# Designing a minibinder for a Burkholderiaceae ankyrin repeat protein

The target is an ankyrin repeat domain-containing protein from Burkholderiaceae.

Target sequence: MTTANLASNALTAHPLFAALMDSTDFESISTLLRGTRGDERKAFLATTDSNGDTALIKAVKAAPWKVASGLMTIGADVNATNREGRTALHYAVERATTSGEDVNRDWLVGLLIARNASVTIPDNTGTTAYDLLAAAGYNKLSKLTLAA

Starting binder sequence: SLMAERQLARLSGEVAVLERRKKRLERKLFSPALTSGAEFLRLVKEHDDVMWQIGNKRADMKEIREENA

Predicted starting complex, target first:
Amino acid sequence: MTTANLASNALTAHPLFAALMDSTDFESISTLLRGTRGDERKAFLATTDSNGDTALIKAVKAAPWKVASGLMTIGADVNATNREGRTALHYAVERATTSGEDVNRDWLVGLLIARNASVTIPDNTGTTAYDLLAAAGYNKLSKLTLAA
Amino acid sequence: SLMAERQLARLSGEVAVLERRKKRLERKLFSPALTSGAEFLRLVKEHDDVMWQIGNKRADMKEIREENA
């Protein structure tokens, strides 16, 4: 065993990631993100868990949407894919359909698209976020799907 | 100090302006008249930018208070 086995599970052990996942407001998130920059920031944003989830993908799955917004603001790759071939946008659409009606969930999907998330990247089953949006039938999201 | 107090007052005023901007954007975002996907995306991004500006200014104010406590 070498001194570091960081490449396989580094994201979940990263102190910045843990603090971000507990954050609920833009002030706290801004304070945390100011604590990293340059190559350290780039390395953090590229770090993944065992499923290949980046910090952005994990935040979209399980954190307040503001964390995902912060990660995009500091340069997270909005189109990164995990081992299932899924982008953050795939999960954002699924989260929006399973959480019941909540205007704030549409904001995350809209924000990802506004930040140039691709609706056409297929996951390992050939399913795109466009397919998920069309199936979901959201009024505002269906307008985005039609305009695409 | 007087300098810190002036900084905090200026930042507080800037936050107040941004809070009013945020509310105007929210009225547009929740309006039944909003039927354009492109306008929705523009408003969502603008709202997010305003929220970050507020968050950053509040973080600045916290730092100033802690440095001058």

All structures and outcomes here come from computational predictions of the binding interface, not from measurements.

## 1. W52Q

W52Q underperforms the starting design, the first parent, by a wide margin in silico. Trp52, on the binder's second helix, lies against target Phe26, Ile29, Ser30, Ser69 and Gly70 and hydrogen-bonds to Ser69. With glutamine, the binder cannot be placed reliably. Glutamine can still form hydrogen bonds, so the likely loss is the broad indole surface.

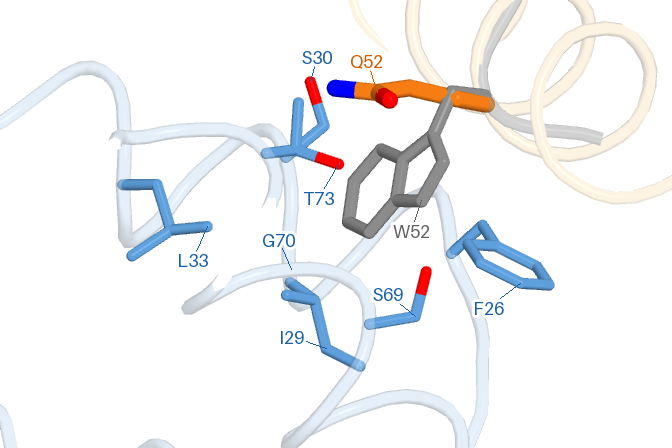
W52Q laid onto the parent's pose, with the old side chain gray, the new one orange and target residues including Phe26, Ser30 and Ser69 blue. The close-ups each come from a single predicted structure, whose polar contacts are dashed; the text follows the consensus of the predictions, so the two can differ.

## 2. D48S

The D48S candidate outperforms the parent in silico. Asp48, on the binder's second helix, hydrogen-bonds to target Ser69, touches Leu111 and forms a salt bridge with Arg115. Serine gives up the bridge, keeps the other contacts and adds target Trp107. That tryptophan also trades binder Leu29 and Phe30 for packing with Val44 and a hydrogen bond with His47. A small, neutral side chain may fit this partly nonpolar site more easily. This candidate becomes the parent.

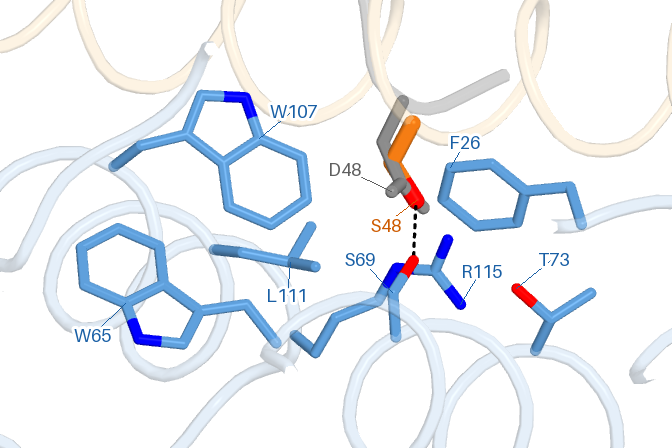
D48S with target Ser69, Trp107, Leu111 and Arg115.

## 3. K62R

With K62R, the design underperforms in silico. Lys62, late in the binder's second helix, only grazes target Glu27, whereas arginine forms a salt bridge with it. This apparently favorable contact does not explain the result.

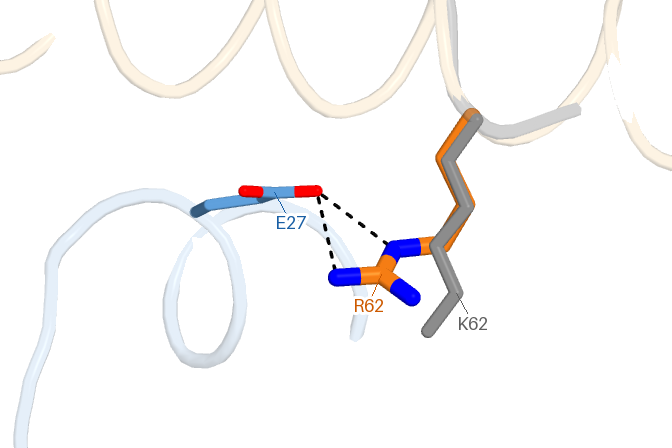
K62R beside target Glu27.

## 4. G37P

G37P underperforms the parent in silico. Gly37, early in the binder's second helix, scarcely reaches target Lys140 and Leu144, while proline rests against Lys143 and Ala147. Proline's ring restricts the backbone, which may cost more than the added packing returns.

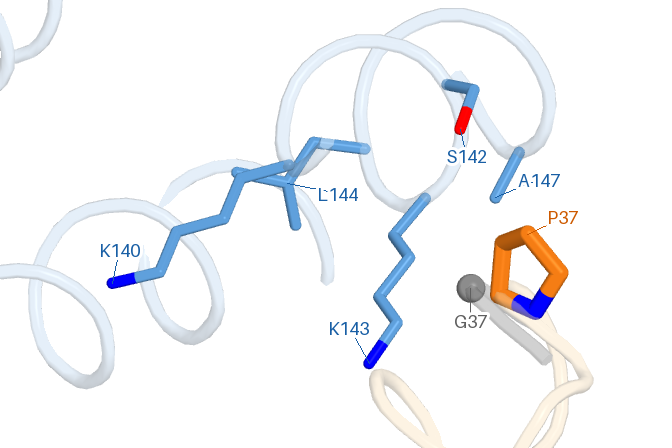
G37P near target Lys140, Lys143, Leu144 and Ala147.

## 5. K45Y

In silico, K45Y greatly underperforms the parent. Binder Lys45 sits close to the like charge of target Arg115, and tyrosine replaces that pairing with packing against Ala114 and Arg115. However, binder Asp49 loses its salt bridge to Arg115, and binder His47 and Ser48 lose their respective hydrogen bond and packing with target Trp107. The bulky ring seems to relieve a repulsion at its neighbors' expense.

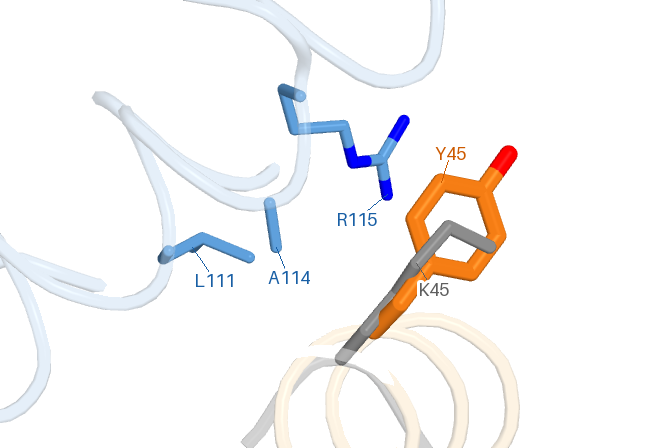
K45Y with target Leu111, Ala114 and Arg115.

## 6. M51R

The M51R change underperforms severely in silico. Binder Met51 nestles against the rings of target Phe26 and Trp107, and the arginine candidate yields no dependable model of the complex. Partly burying a charge in this aromatic patch is probably too costly.

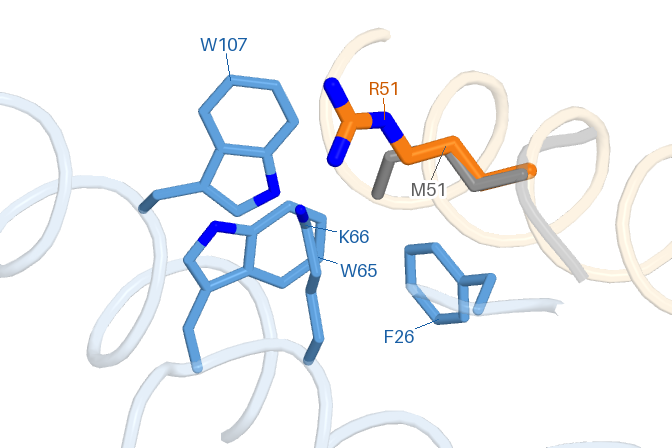
M51R among target Phe26, Trp65, Lys66 and Trp107.

## 7. L29I

L29I markedly underperforms the parent in silico. Leu29, on the binder's first helix, only brushes target Trp107 and Lys140. Isoleucine packs against Trp107, as does binder Phe30, but the tryptophan loses its hydrogen bond with binder His47 and its contact with Ser48. This partly reverses the rearrangement seen with D48S, suggesting that Trp107 is better engaged from the second helix.

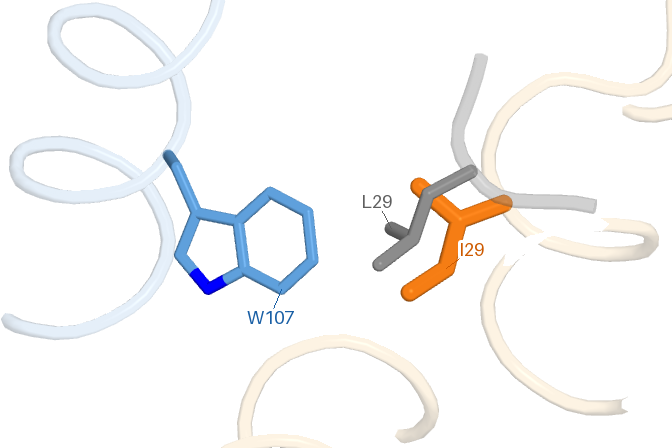
L29I next to target Trp107.

## 8. D49T

The candidate carrying D49T underperforms heavily in silico. Binder Asp49 forms a salt bridge with target Arg115, which neutral threonine cannot do, and the binder's placement becomes uncertain. With Asp48 already replaced, this carboxylate may be an essential partner for the arginine.

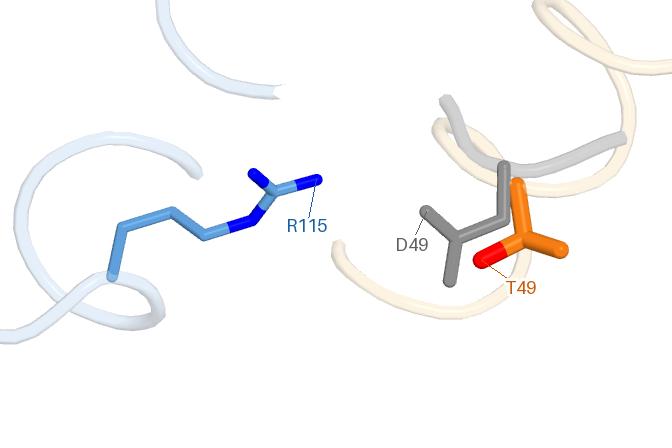
D49T beside target Arg115.

## 9. V44F

V44F underperforms by a large margin in silico. Binder Val44 fits against target Trp107 and Leu111, but with phenylalanine no convincing bound arrangement emerges. Both side chains are nonpolar, so the ring is probably too large for the space.

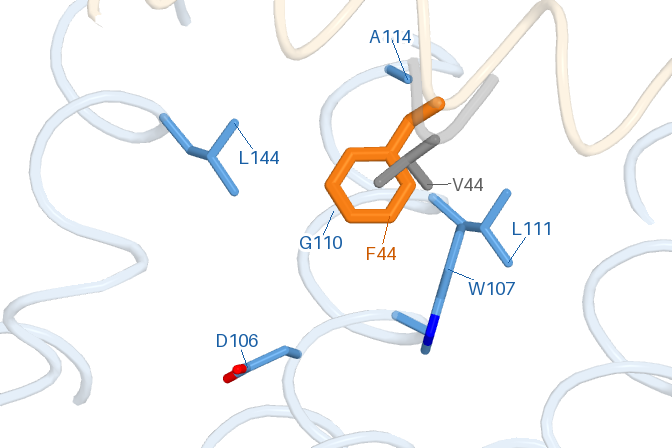
V44F with target Trp107, Gly110 and Leu111.

## 10. F40Y

In silico, F40Y outperforms the parent. Phe40, on the binder's second helix, contacts target Asp106 and Leu141. Tyrosine keeps the Leu141 packing and hydrogen-bonds to the backbone of target Asp106 and Trp107. The added hydroxyl plausibly satisfies main-chain polar groups while the ring still covers nonpolar surface. The parent is now D48S/F40Y.

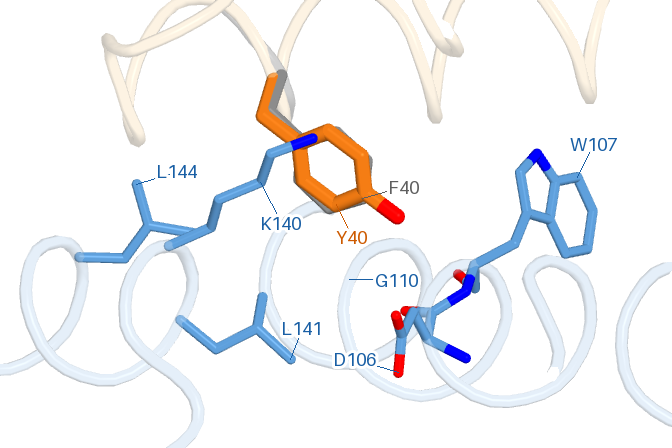
F40Y with target Asp106, Trp107 and Leu141.

## 11. M51W

M51W strongly underperforms the new parent in silico. Binder Met51 here touches target Phe26, Trp65 and Trp107. Tryptophan keeps Phe26 and Trp65 and reaches Lys66, but both it and binder Ser48 lose contact with Trp107. Taken with M51R, this suggests a site suited to a flexible, nonpolar side chain of moderate size.

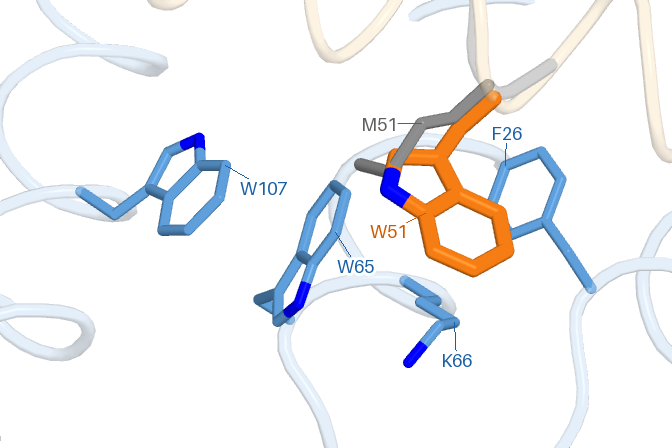
M51W among target Phe26, Trp65, Lys66 and Trp107.

## 12. W52S

With W52S, the design underperforms sharply in silico. In this parent, binder Trp52 spans target Phe26, Ser30, Leu33, Gly70, Thr73 and Ile74. Serine makes only glancing contact and the binder shifts, pulling its Leu41 off target Leu144. As with glutamine, a smaller polar residue appears unable to fill the space between these target helices.

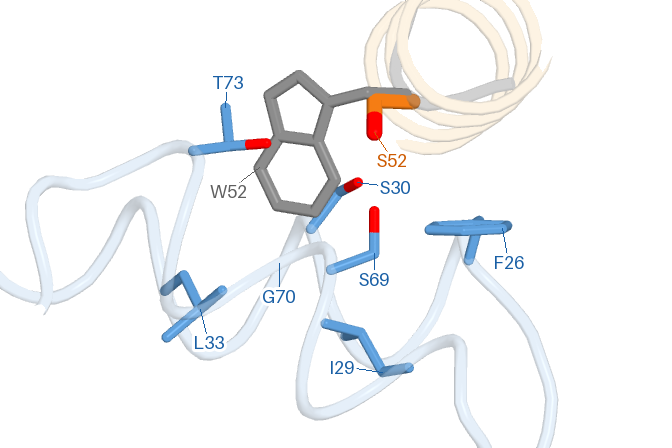
W52S with target Phe26, Ser30, Leu33 and Thr73.

## 13. L41E

The L41E candidate greatly underperforms in silico. Binder Leu41 covers a nonpolar patch formed by target Gly110, Ile113, Ala114 and Leu144. Glutamate leaves the binding mode unresolved, probably because its carboxylate would shed water without gaining a partner among those residues.

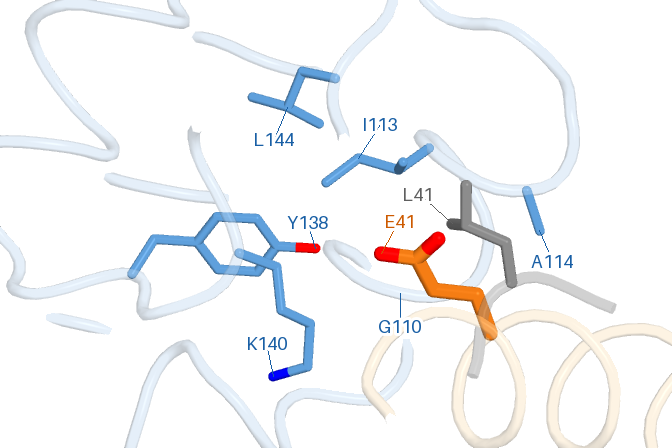
L41E facing target Gly110, Ile113, Ala114 and Leu144.

## 14. G55V

G55V roughly matches the parent in silico. Binder Gly55 hardly contacts target Phe26, Glu27 and Ser30, whereas valine packs against Phe26. Binder Ser48 and Trp52 gain hydrogen bonds to the target, but Tyr40 loses its bonds to the target backbone. Gains and losses may cancel, and the change is not kept.

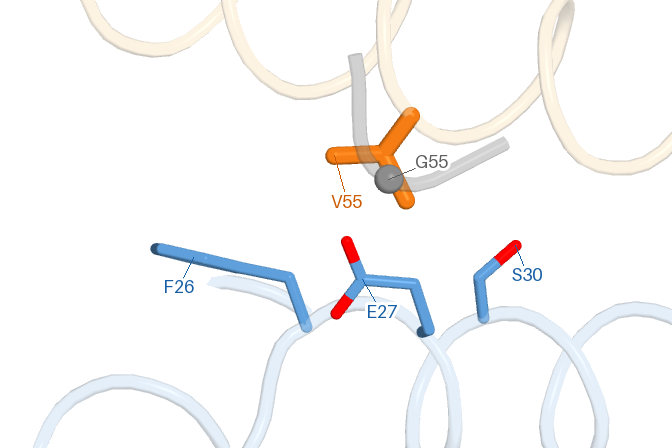
G55V near target Phe26, Glu27 and Ser30.

## 15. W52F

W52F underperforms the parent by a wide margin in silico. Phenylalanine touches the same target residues as tryptophan, so the local contacts alone do not explain this. Farther away, binder Tyr40 switches its hydrogen bonding to the backbone of target Arg105, and binder Phe30 leaves target Val103. All three replacements at position 52 suggest that the full indole is needed to seat the binder.

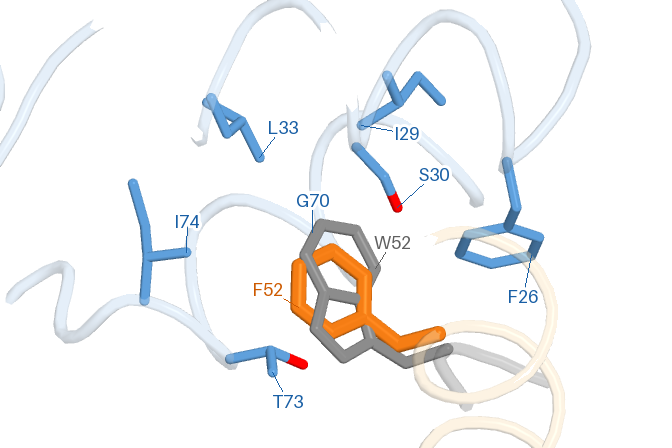
W52F with target Phe26, Leu33, Thr73 and Ile74.

## 16. K62N

In silico, K62N underperforms severely. Asparagine turns binder Lys62's marginal contact with target Glu27 into a hydrogen bond, but binder Tyr40 and His47 lose their hydrogen bonds around target Asp106 and Trp107. These distant losses may account for the result, though how they arise is unclear.

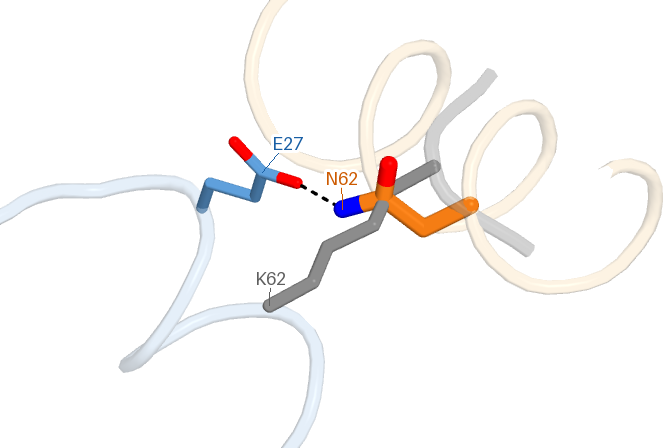
K62N beside target Glu27.

## 17. N56V

The N56V change outperforms the parent in silico. Asn56, on the binder's second helix, makes a backbone hydrogen bond with target Arg34, whereas valine packs against that residue. Binder Gly55 gains a backbone hydrogen bond with target Ser30, although binder Tyr40 loses its bond to target Asp106. Valine may suit the aliphatic stem of the arginine. The parent becomes D48S/F40Y/N56V.

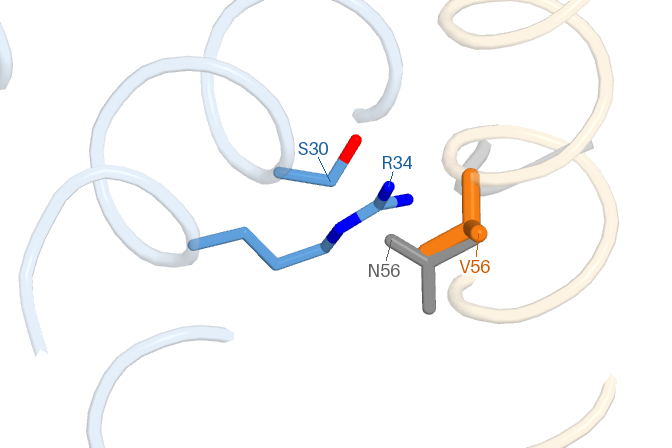
N56V with target Ser30 and Arg34.

## 18. K62R

Made in this parent, K62R performs about on par in silico. Like the lysine, binder Arg62 only skims target Glu27, forming no salt bridge this time, and binder Lys45 stops packing against target Arg115. The same change can thus make different contacts in different backgrounds. Lys62 stays.

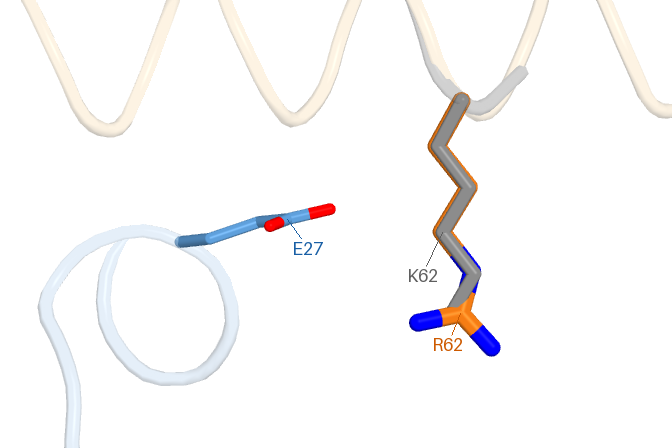
K62R next to target Glu27.

## What the target wants from a binder

The best design is D48S/F40Y/N56V, which far outperforms the starting design in silico and has a confidently predicted interface.

Final binder sequence: SLMAERQLARLSGEVAVLERRKKRLERKLFSPALTSGAEYLRLVKEHSDVMWQIGVKRADMKEIREENA

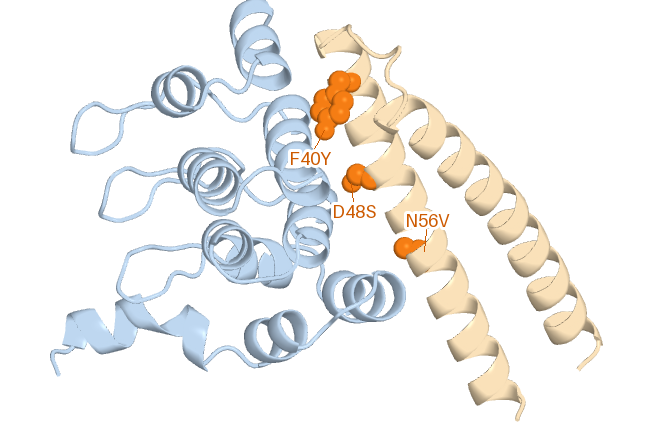
The final complex, with the target pale blue, the binder pale orange and the side chains that differ from the start as orange spheres.

The predictions favor an interface carried by the binder's second helix, with nonpolar side chains closely matched to their sites. These are tryptophan at 52 between the target helices bearing Leu33 and Ile74, flexible methionine at 51 against target Phe26, Trp65 and Trp107, compact valine at 44 beside target Leu111, and leucine at 41 over the target's Ala114 patch.

Around that core, they favor a small hydroxyl side chain at 48 for target Ser69, a carboxylate at 49 for target Arg115, and valine at 56 against target Arg34, which also pairs with binder Asp60. Tyrosine is preferred to phenylalanine at 40, although in the final model it packs against target Leu144 without its earlier backbone hydrogen bonds.

The predictions disfavor shrinking binder Trp52, placing charge at 41 or 51, adding large rings at 44, 45 or 51, and disturbing the second helix's contacts with target Trp107. New peripheral contacts from binder positions 37 and 62 bring no predicted benefit.